The binder covered a patch of a bacterial DUF4177 domain-containing protein made up of an exposed strand, the loop that follows it and a neighbouring group of aromatic side chains. It was a 90-residue minibinder, altered in rounds by a script. All structures and binding effects described here came from computation, not measurement.

Target sequence: MSNQRFEYASVEWLWDSSNLRCNLPNGEEFTRTGTYGEVVTMLTELGSEGWEVASCVANSNWLYWTLKRVIY

Starting binder sequence: SEYRKYRAIIRDKKTGEELDVTIKALLRKESEDIFIIEEASLSKKGKEEDLPLLHVEIGDEEIEDFLRNFFKQVAEDKIGKVTVELERLN

The two are predicted to dock like this:
Amino acid sequence: MSNQRFEYASVEWLWDSSNLRCNLPNGEEFTRTGTYGEVVTMLTELGSEGWEVASCVANSNWLYWTLKRVIY
Amino acid sequence: SEYRKYRAIIRDKKTGEELDVTIKALLRKESEDIFIIEEASLSKKGKEEDLPLLHVEIGDEEIEDFLRNFFKQVAEDKIGKVTVELERLN
Repeated sequence: MSNQRFEYASVEWLWDSSNLRCNLPNGEEFTRTGTYGEVVTMLTELGSEGWEVASCVANSNWLYWTLKRVIY
Repeated sequence: SEYRKYRAIIRDKKTGEELDVTIKALLRKESEDIFIIEEASLSKKGKEEDLPLLHVEIGDEEIEDFLRNFFKQVAEDKIGKVTVELERLN
């Protein structure tokens, strides 16, 4: 079994403000306003860069994805 | 129960007419207060497609409002302005 190192990111969606917030390694952060379809687009783009969803938690007002990526 | 089922009745916002569109979700109980949304699908004129809502963890108290938000957005992306009536099936 090999020891793998990971880096982490998060994506957050808020229903009442229609706001997407993404946090990347090194403190990078950006926001985007739109529809839930833009969340799917964002997750797909991150996936193409090697990011994998580790978990998704929701409440009535938001969803929060934790993503991880192997560091080579 | 080990699972919970919901469906949405979709109505045209302008006319109030019930549309021939149904959205369903299946949730599995993970613990006393936590559910996992395992499946969601949309059926229109007897054709069914899966919706991209993968293994979302949610608290019992949050399920219904979450599903209303999600189902409304999915329906409006395909149909236009609607209202959503959520019904628990079990």

On the binder's fifth strand, Glu57 formed backbone hydrogen bonds with target Cys56 and Ala58, while binder Val56 and Ile58 packed alongside. On the binder's first helix, Glu62 and Asn69 hydrogen-bonded to target Ser60, and Phe66, Asn69, Phe70 and Gln73 gathered around target Trp15.

The first round changed binder histidine 55 to phenylalanine and isoleucine 58 to threonine, which the model suggested lowered affinity. Binder His55 had grazed target Cys56, and Ile58 had rested on target Ala58 and Asn59. The variant could not be placed reliably, and neither change was tested alone.

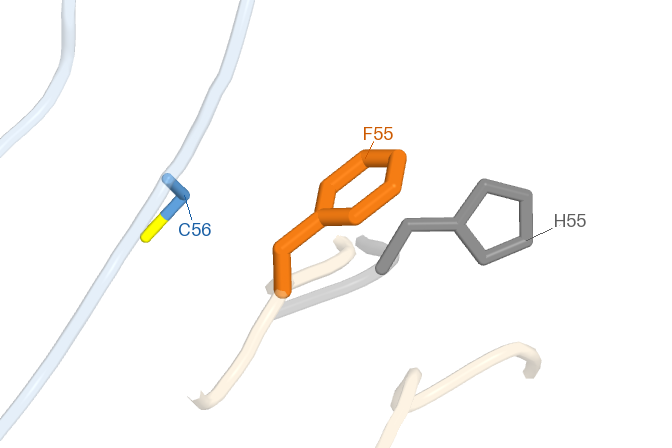
Histidine 55 to phenylalanine near target Cys56, with the old side chain gray, the new one orange and target residues blue. In every panel, a dashed line is a polar contact in that particular model; the text follows the consensus of the predictions, so the two can differ.

With histidine 55 changed to asparagine, the predicted interface became stronger, and this design became the current lead. The contacts did not explain the gain: asparagine also only brushed target Cys56, and packing was lost between binder Glu62 and target Ser60, and between binder Gln73 and target Thr35.

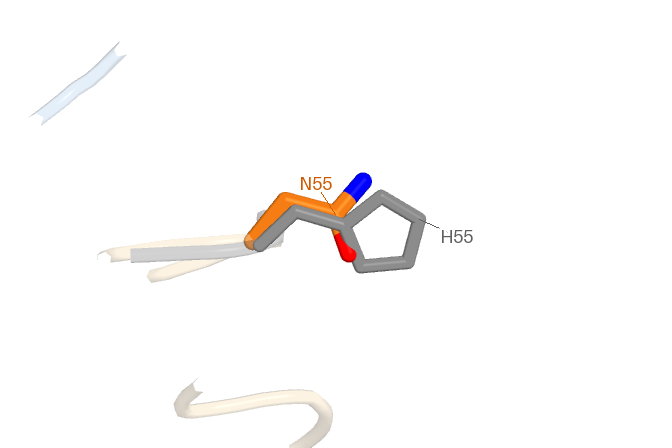
Histidine 55 to asparagine, with no target residue close enough to draw.

After changes of valine 56 to glycine, isoleucine 58 to valine, glutamate 62 to methionine and aspartate 65 to glutamate, the binder was expected to hold far more loosely than the current lead. No dependable arrangement emerged. Plausibly, glycine forfeited packing against target Cys56 and Leu63, and methionine could not replace the hydrogen bonds to target Ser60.

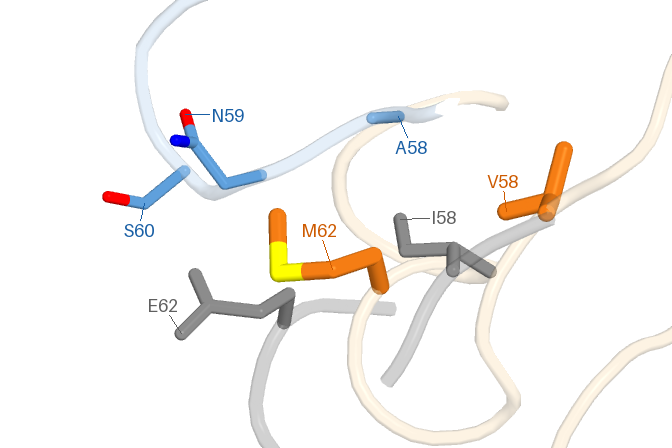
Glutamate 62 to methionine and isoleucine 58 to valine, with target Ala58, Asn59 and Ser60.

Changing asparagine 69 to serine and glutamine 73 to glycine left modelled affinity far lower. Both original side chains had lain against target Trp15, and the asparagine had bonded to the backbone of target Ser60. Shortening both may have uncovered the tryptophan, although the variant's placement was uncertain.

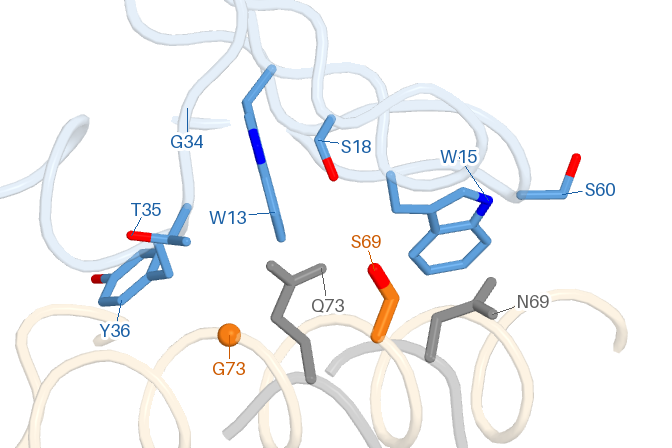
Glutamine 73 to glycine and asparagine 69 to serine, with target Trp15, Tyr36 and Ser60.

When aspartate 77 was changed to asparagine, the computed interface weakened. Both side chains met target Thr35, and binder Gln73 gained contact with target Trp13, so the contacts offered no clear reason.

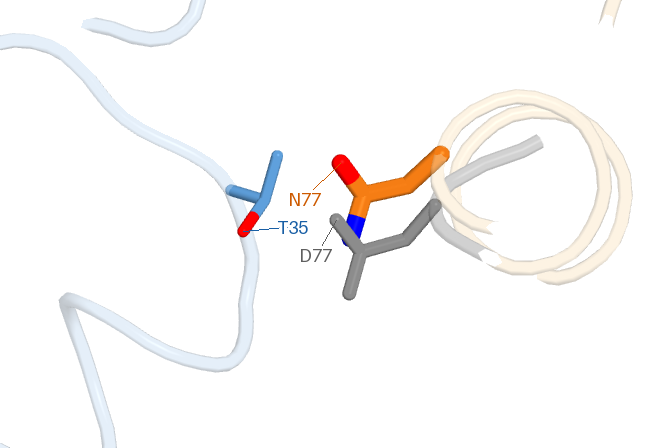
Aspartate 77 to asparagine, with target Thr35.

The next round changed glutamate 57 to aspartate, glutamate 62 to tyrosine, phenylalanine 70 to leucine and glutamine 73 to methionine, and the predicted hold was much looser than the current lead's. The complex was poorly defined. Losing the phenylalanine ring from target Trp15 and Tyr36 was one possible cause among several.

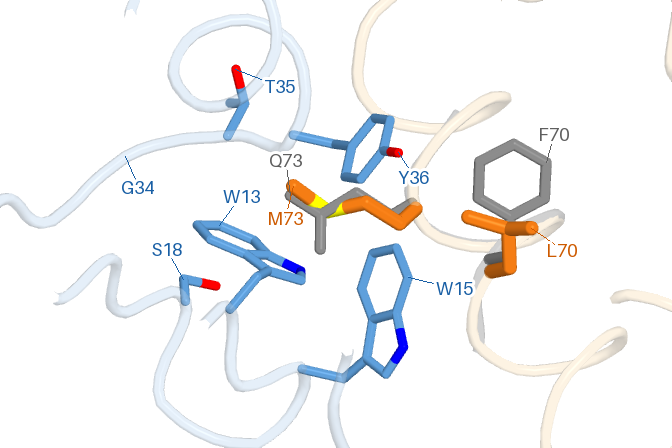
Glutamine 73 to methionine and phenylalanine 70 to leucine, overlaid on the earlier design's pose, with target Trp15 and Tyr36.

The model suggested that changing glutamate 57 to threonine left affinity about where it was, and the change was not kept. Threonine preserved the hydrogen bonds to target Cys56 and Ala58 and the packing against target Val57. Those bonds ran between backbones, which probably explained the tolerance.

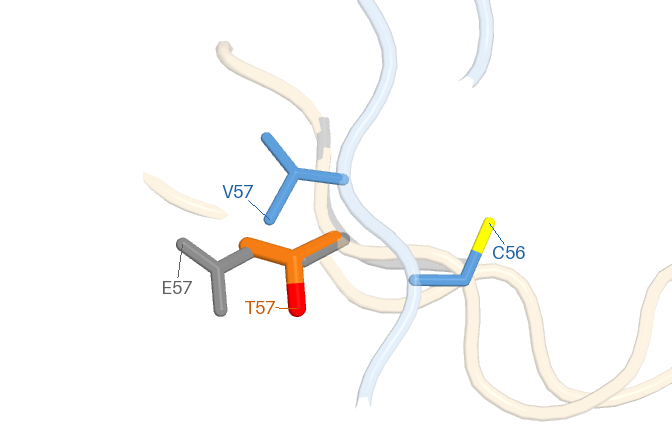
Glutamate 57 to threonine, with target Cys56 and Val57.

Under changes of glutamate 57 to valine, phenylalanine 70 to leucine, glutamine 73 to histidine and aspartate 77 to serine, the predicted interface became far weaker. The replaced helix residues had covered target Trp15, Thr35 and Tyr36; the new contacts could not be assigned. Suspicion again fell on losing binder Phe70, though that change was not isolated.

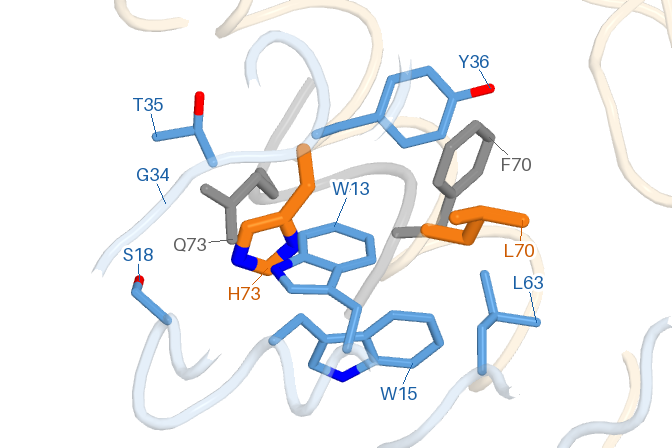
Glutamine 73 to histidine and phenylalanine 70 to leucine, with target Trp15, Tyr36 and Leu63.

After glycine 59 was changed to isoleucine and aspartate 77 to glutamine, the binder was expected to hold more loosely than the current lead. Its position became uncertain. The glycine had skimmed target Ala58, where a branched side chain may have fitted poorly, but the change beside target Thr35 could also have contributed.

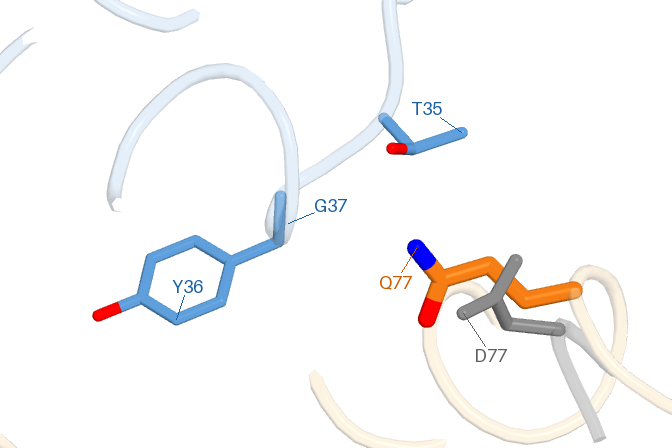
Aspartate 77 to glutamine, with target Thr35, Tyr36 and Gly37.

Changing glutamine 73 to glycine alone lowered modelled affinity and gave no trustworthy complex. Glycine removed a side chain from target Trp15 and generally destabilizes helices, and either effect could have accounted for the decline.

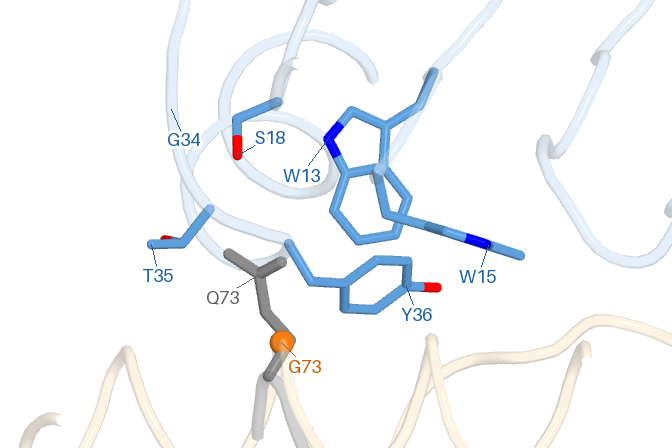
Glutamine 73 to glycine, with target Trp13, Trp15 and Tyr36.

With glutamate 57 changed to threonine and glutamine 73 to histidine, the computed interface strengthened, and both changes entered the current lead. The strand pairing persisted, and histidine, like glutamine, leaned on target Trp15. Since threonine alone had been neutral, histidine was the likelier contributor, perhaps because its flat ring suited the tryptophan.

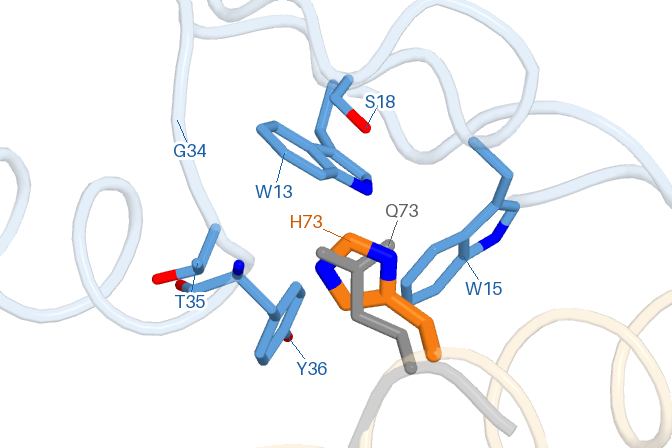
Glutamine 73 to histidine, with target Trp13, Trp15 and Tyr36.

After phenylalanine 66 was changed to leucine, the predicted hold was far looser than the current lead's. The ring had spanned target Trp15, Ala58, Asn59 and Leu63, whereas the variant found no reliable seat. Leucine, though hydrophobic, apparently lacked the size or shape to fill that space.

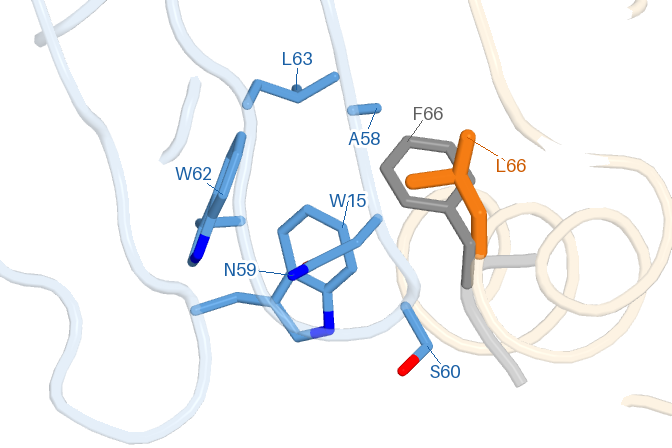
Phenylalanine 66 to leucine, with target Trp15, Ala58, Asn59 and Leu63.

Changing leucine 53 to valine and aspartate 65 to asparagine left affinity lower, according to the model. Binder residue 65 still grazed target Ser60, but valine lost leucine's light touch on target Tyr36 and Leu63, and binder Pro52 stopped packing against target Val40. This pointed tentatively to poorer packing by the binder's loop.

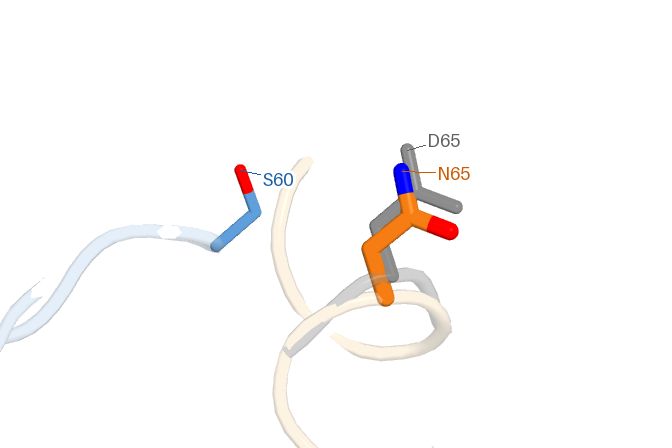
Aspartate 65 to asparagine, with target Ser60.

Under changes of lysine 47 to valine, glutamate 62 to tyrosine, valine 74 to methionine and aspartate 77 to leucine, the predicted interface became stronger, and all four were carried forward. Methionine just reached target Tyr36, leucine kept the contact with target Thr35, and binder His73 joined it there. Tyrosine lay against target Asn59 and Ser60 without glutamate's hydrogen bonds, binder Phe66 lost contact with target Asn59, and binder residue 47 still made no lasting contact. Added nonpolar packing may have outweighed the losses.

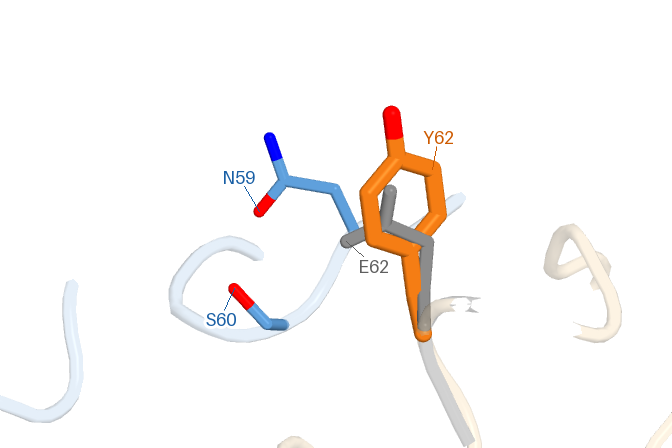
Glutamate 62 to tyrosine, with target Asn59 and Ser60.

Changing aspartate 33 to glycine and tyrosine 62 to glutamate raised modelled affinity, and this design became the current lead. Glutamate regained its hydrogen bonds to target Ser60, although binder Val56 lost packing against target Ala58. The restored bonds were a plausible cause, but an indirect effect of binder Gly33, in a loop without steady target contact, could not be excluded.

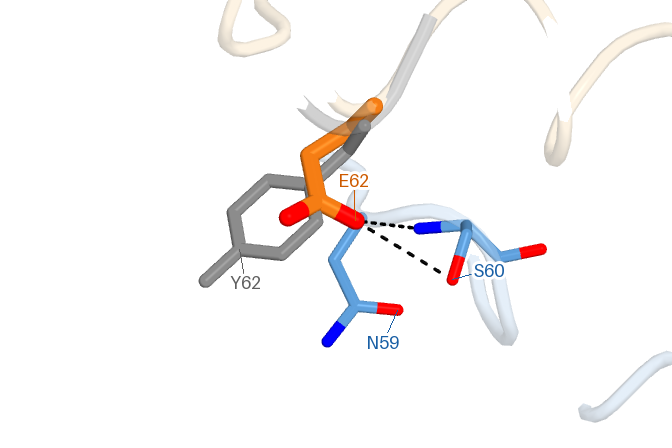
Tyrosine 62 to glutamate, with target Asn59 and Ser60.

After changes of threonine 57 to leucine, isoleucine 58 to tryptophan, asparagine 69 to glycine and histidine 73 to glutamine, the binder was expected to hold far more loosely than the current lead. Its placement was unresolved. Histidine had by then engaged target Trp13, Trp15, Thr35 and Tyr36, and asparagine had linked target Trp15 and Ser60. Losing those residues, or crowding target Ala58 and Asn59 with tryptophan, might have been responsible.

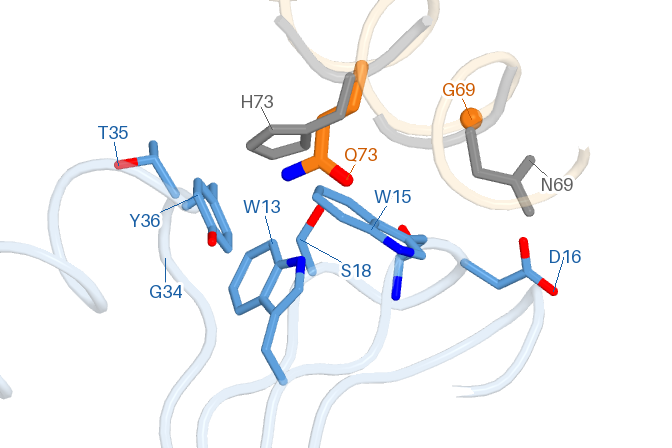
Histidine 73 to glutamine and asparagine 69 to glycine, overlaid on the earlier design's pose, with target Trp13, Trp15 and Tyr36.

The best design came from the fifteenth round and carried Gly33, Val47, Asn55, Thr57, His73, Met74 and Leu77. Its interface was modelled with confidence, and it was predicted to bind far better than the starting design.

Final binder sequence: SEYRKYRAIIRDKKTGEELDVTIKALLRKESEGIFIIEEASLSKKGVEEDLPLLNVTIGDEEIEDFLRNFFKHMAELKIGKVTVELERLN

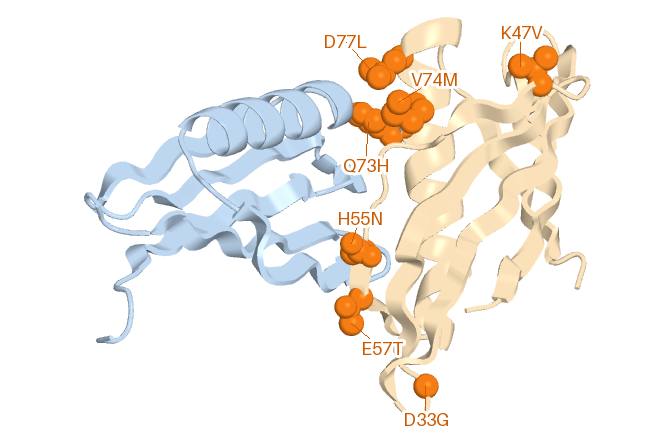
The whole final complex, with the target pale blue, the binder pale orange and side chains that differ from the start as orange spheres.

Overall, the predictions favored a binder strand paired through its backbone with target Cys56 and Ala58, carrying threonine or glutamate at position 57 between hydrophobic Val56 and Ile58. On the binder's helix, they favored aromatic rings against target Trp15, most clearly Phe66 and, less directly, Phe70 and His73. They also favored hydrogen-bonding side chains, binder Glu62 and Asn69, facing target Ser60, and accommodated nonpolar binder Met74 and Leu77 beside target Tyr36 and Thr35. The changes to avoid were leucine at binder position 66, glycine at 73 and asparagine at 77, together with, on the evidence of combined changes only, smaller side chains at 53, 56, 58, 69 and 70 or added bulk at 58 and 59.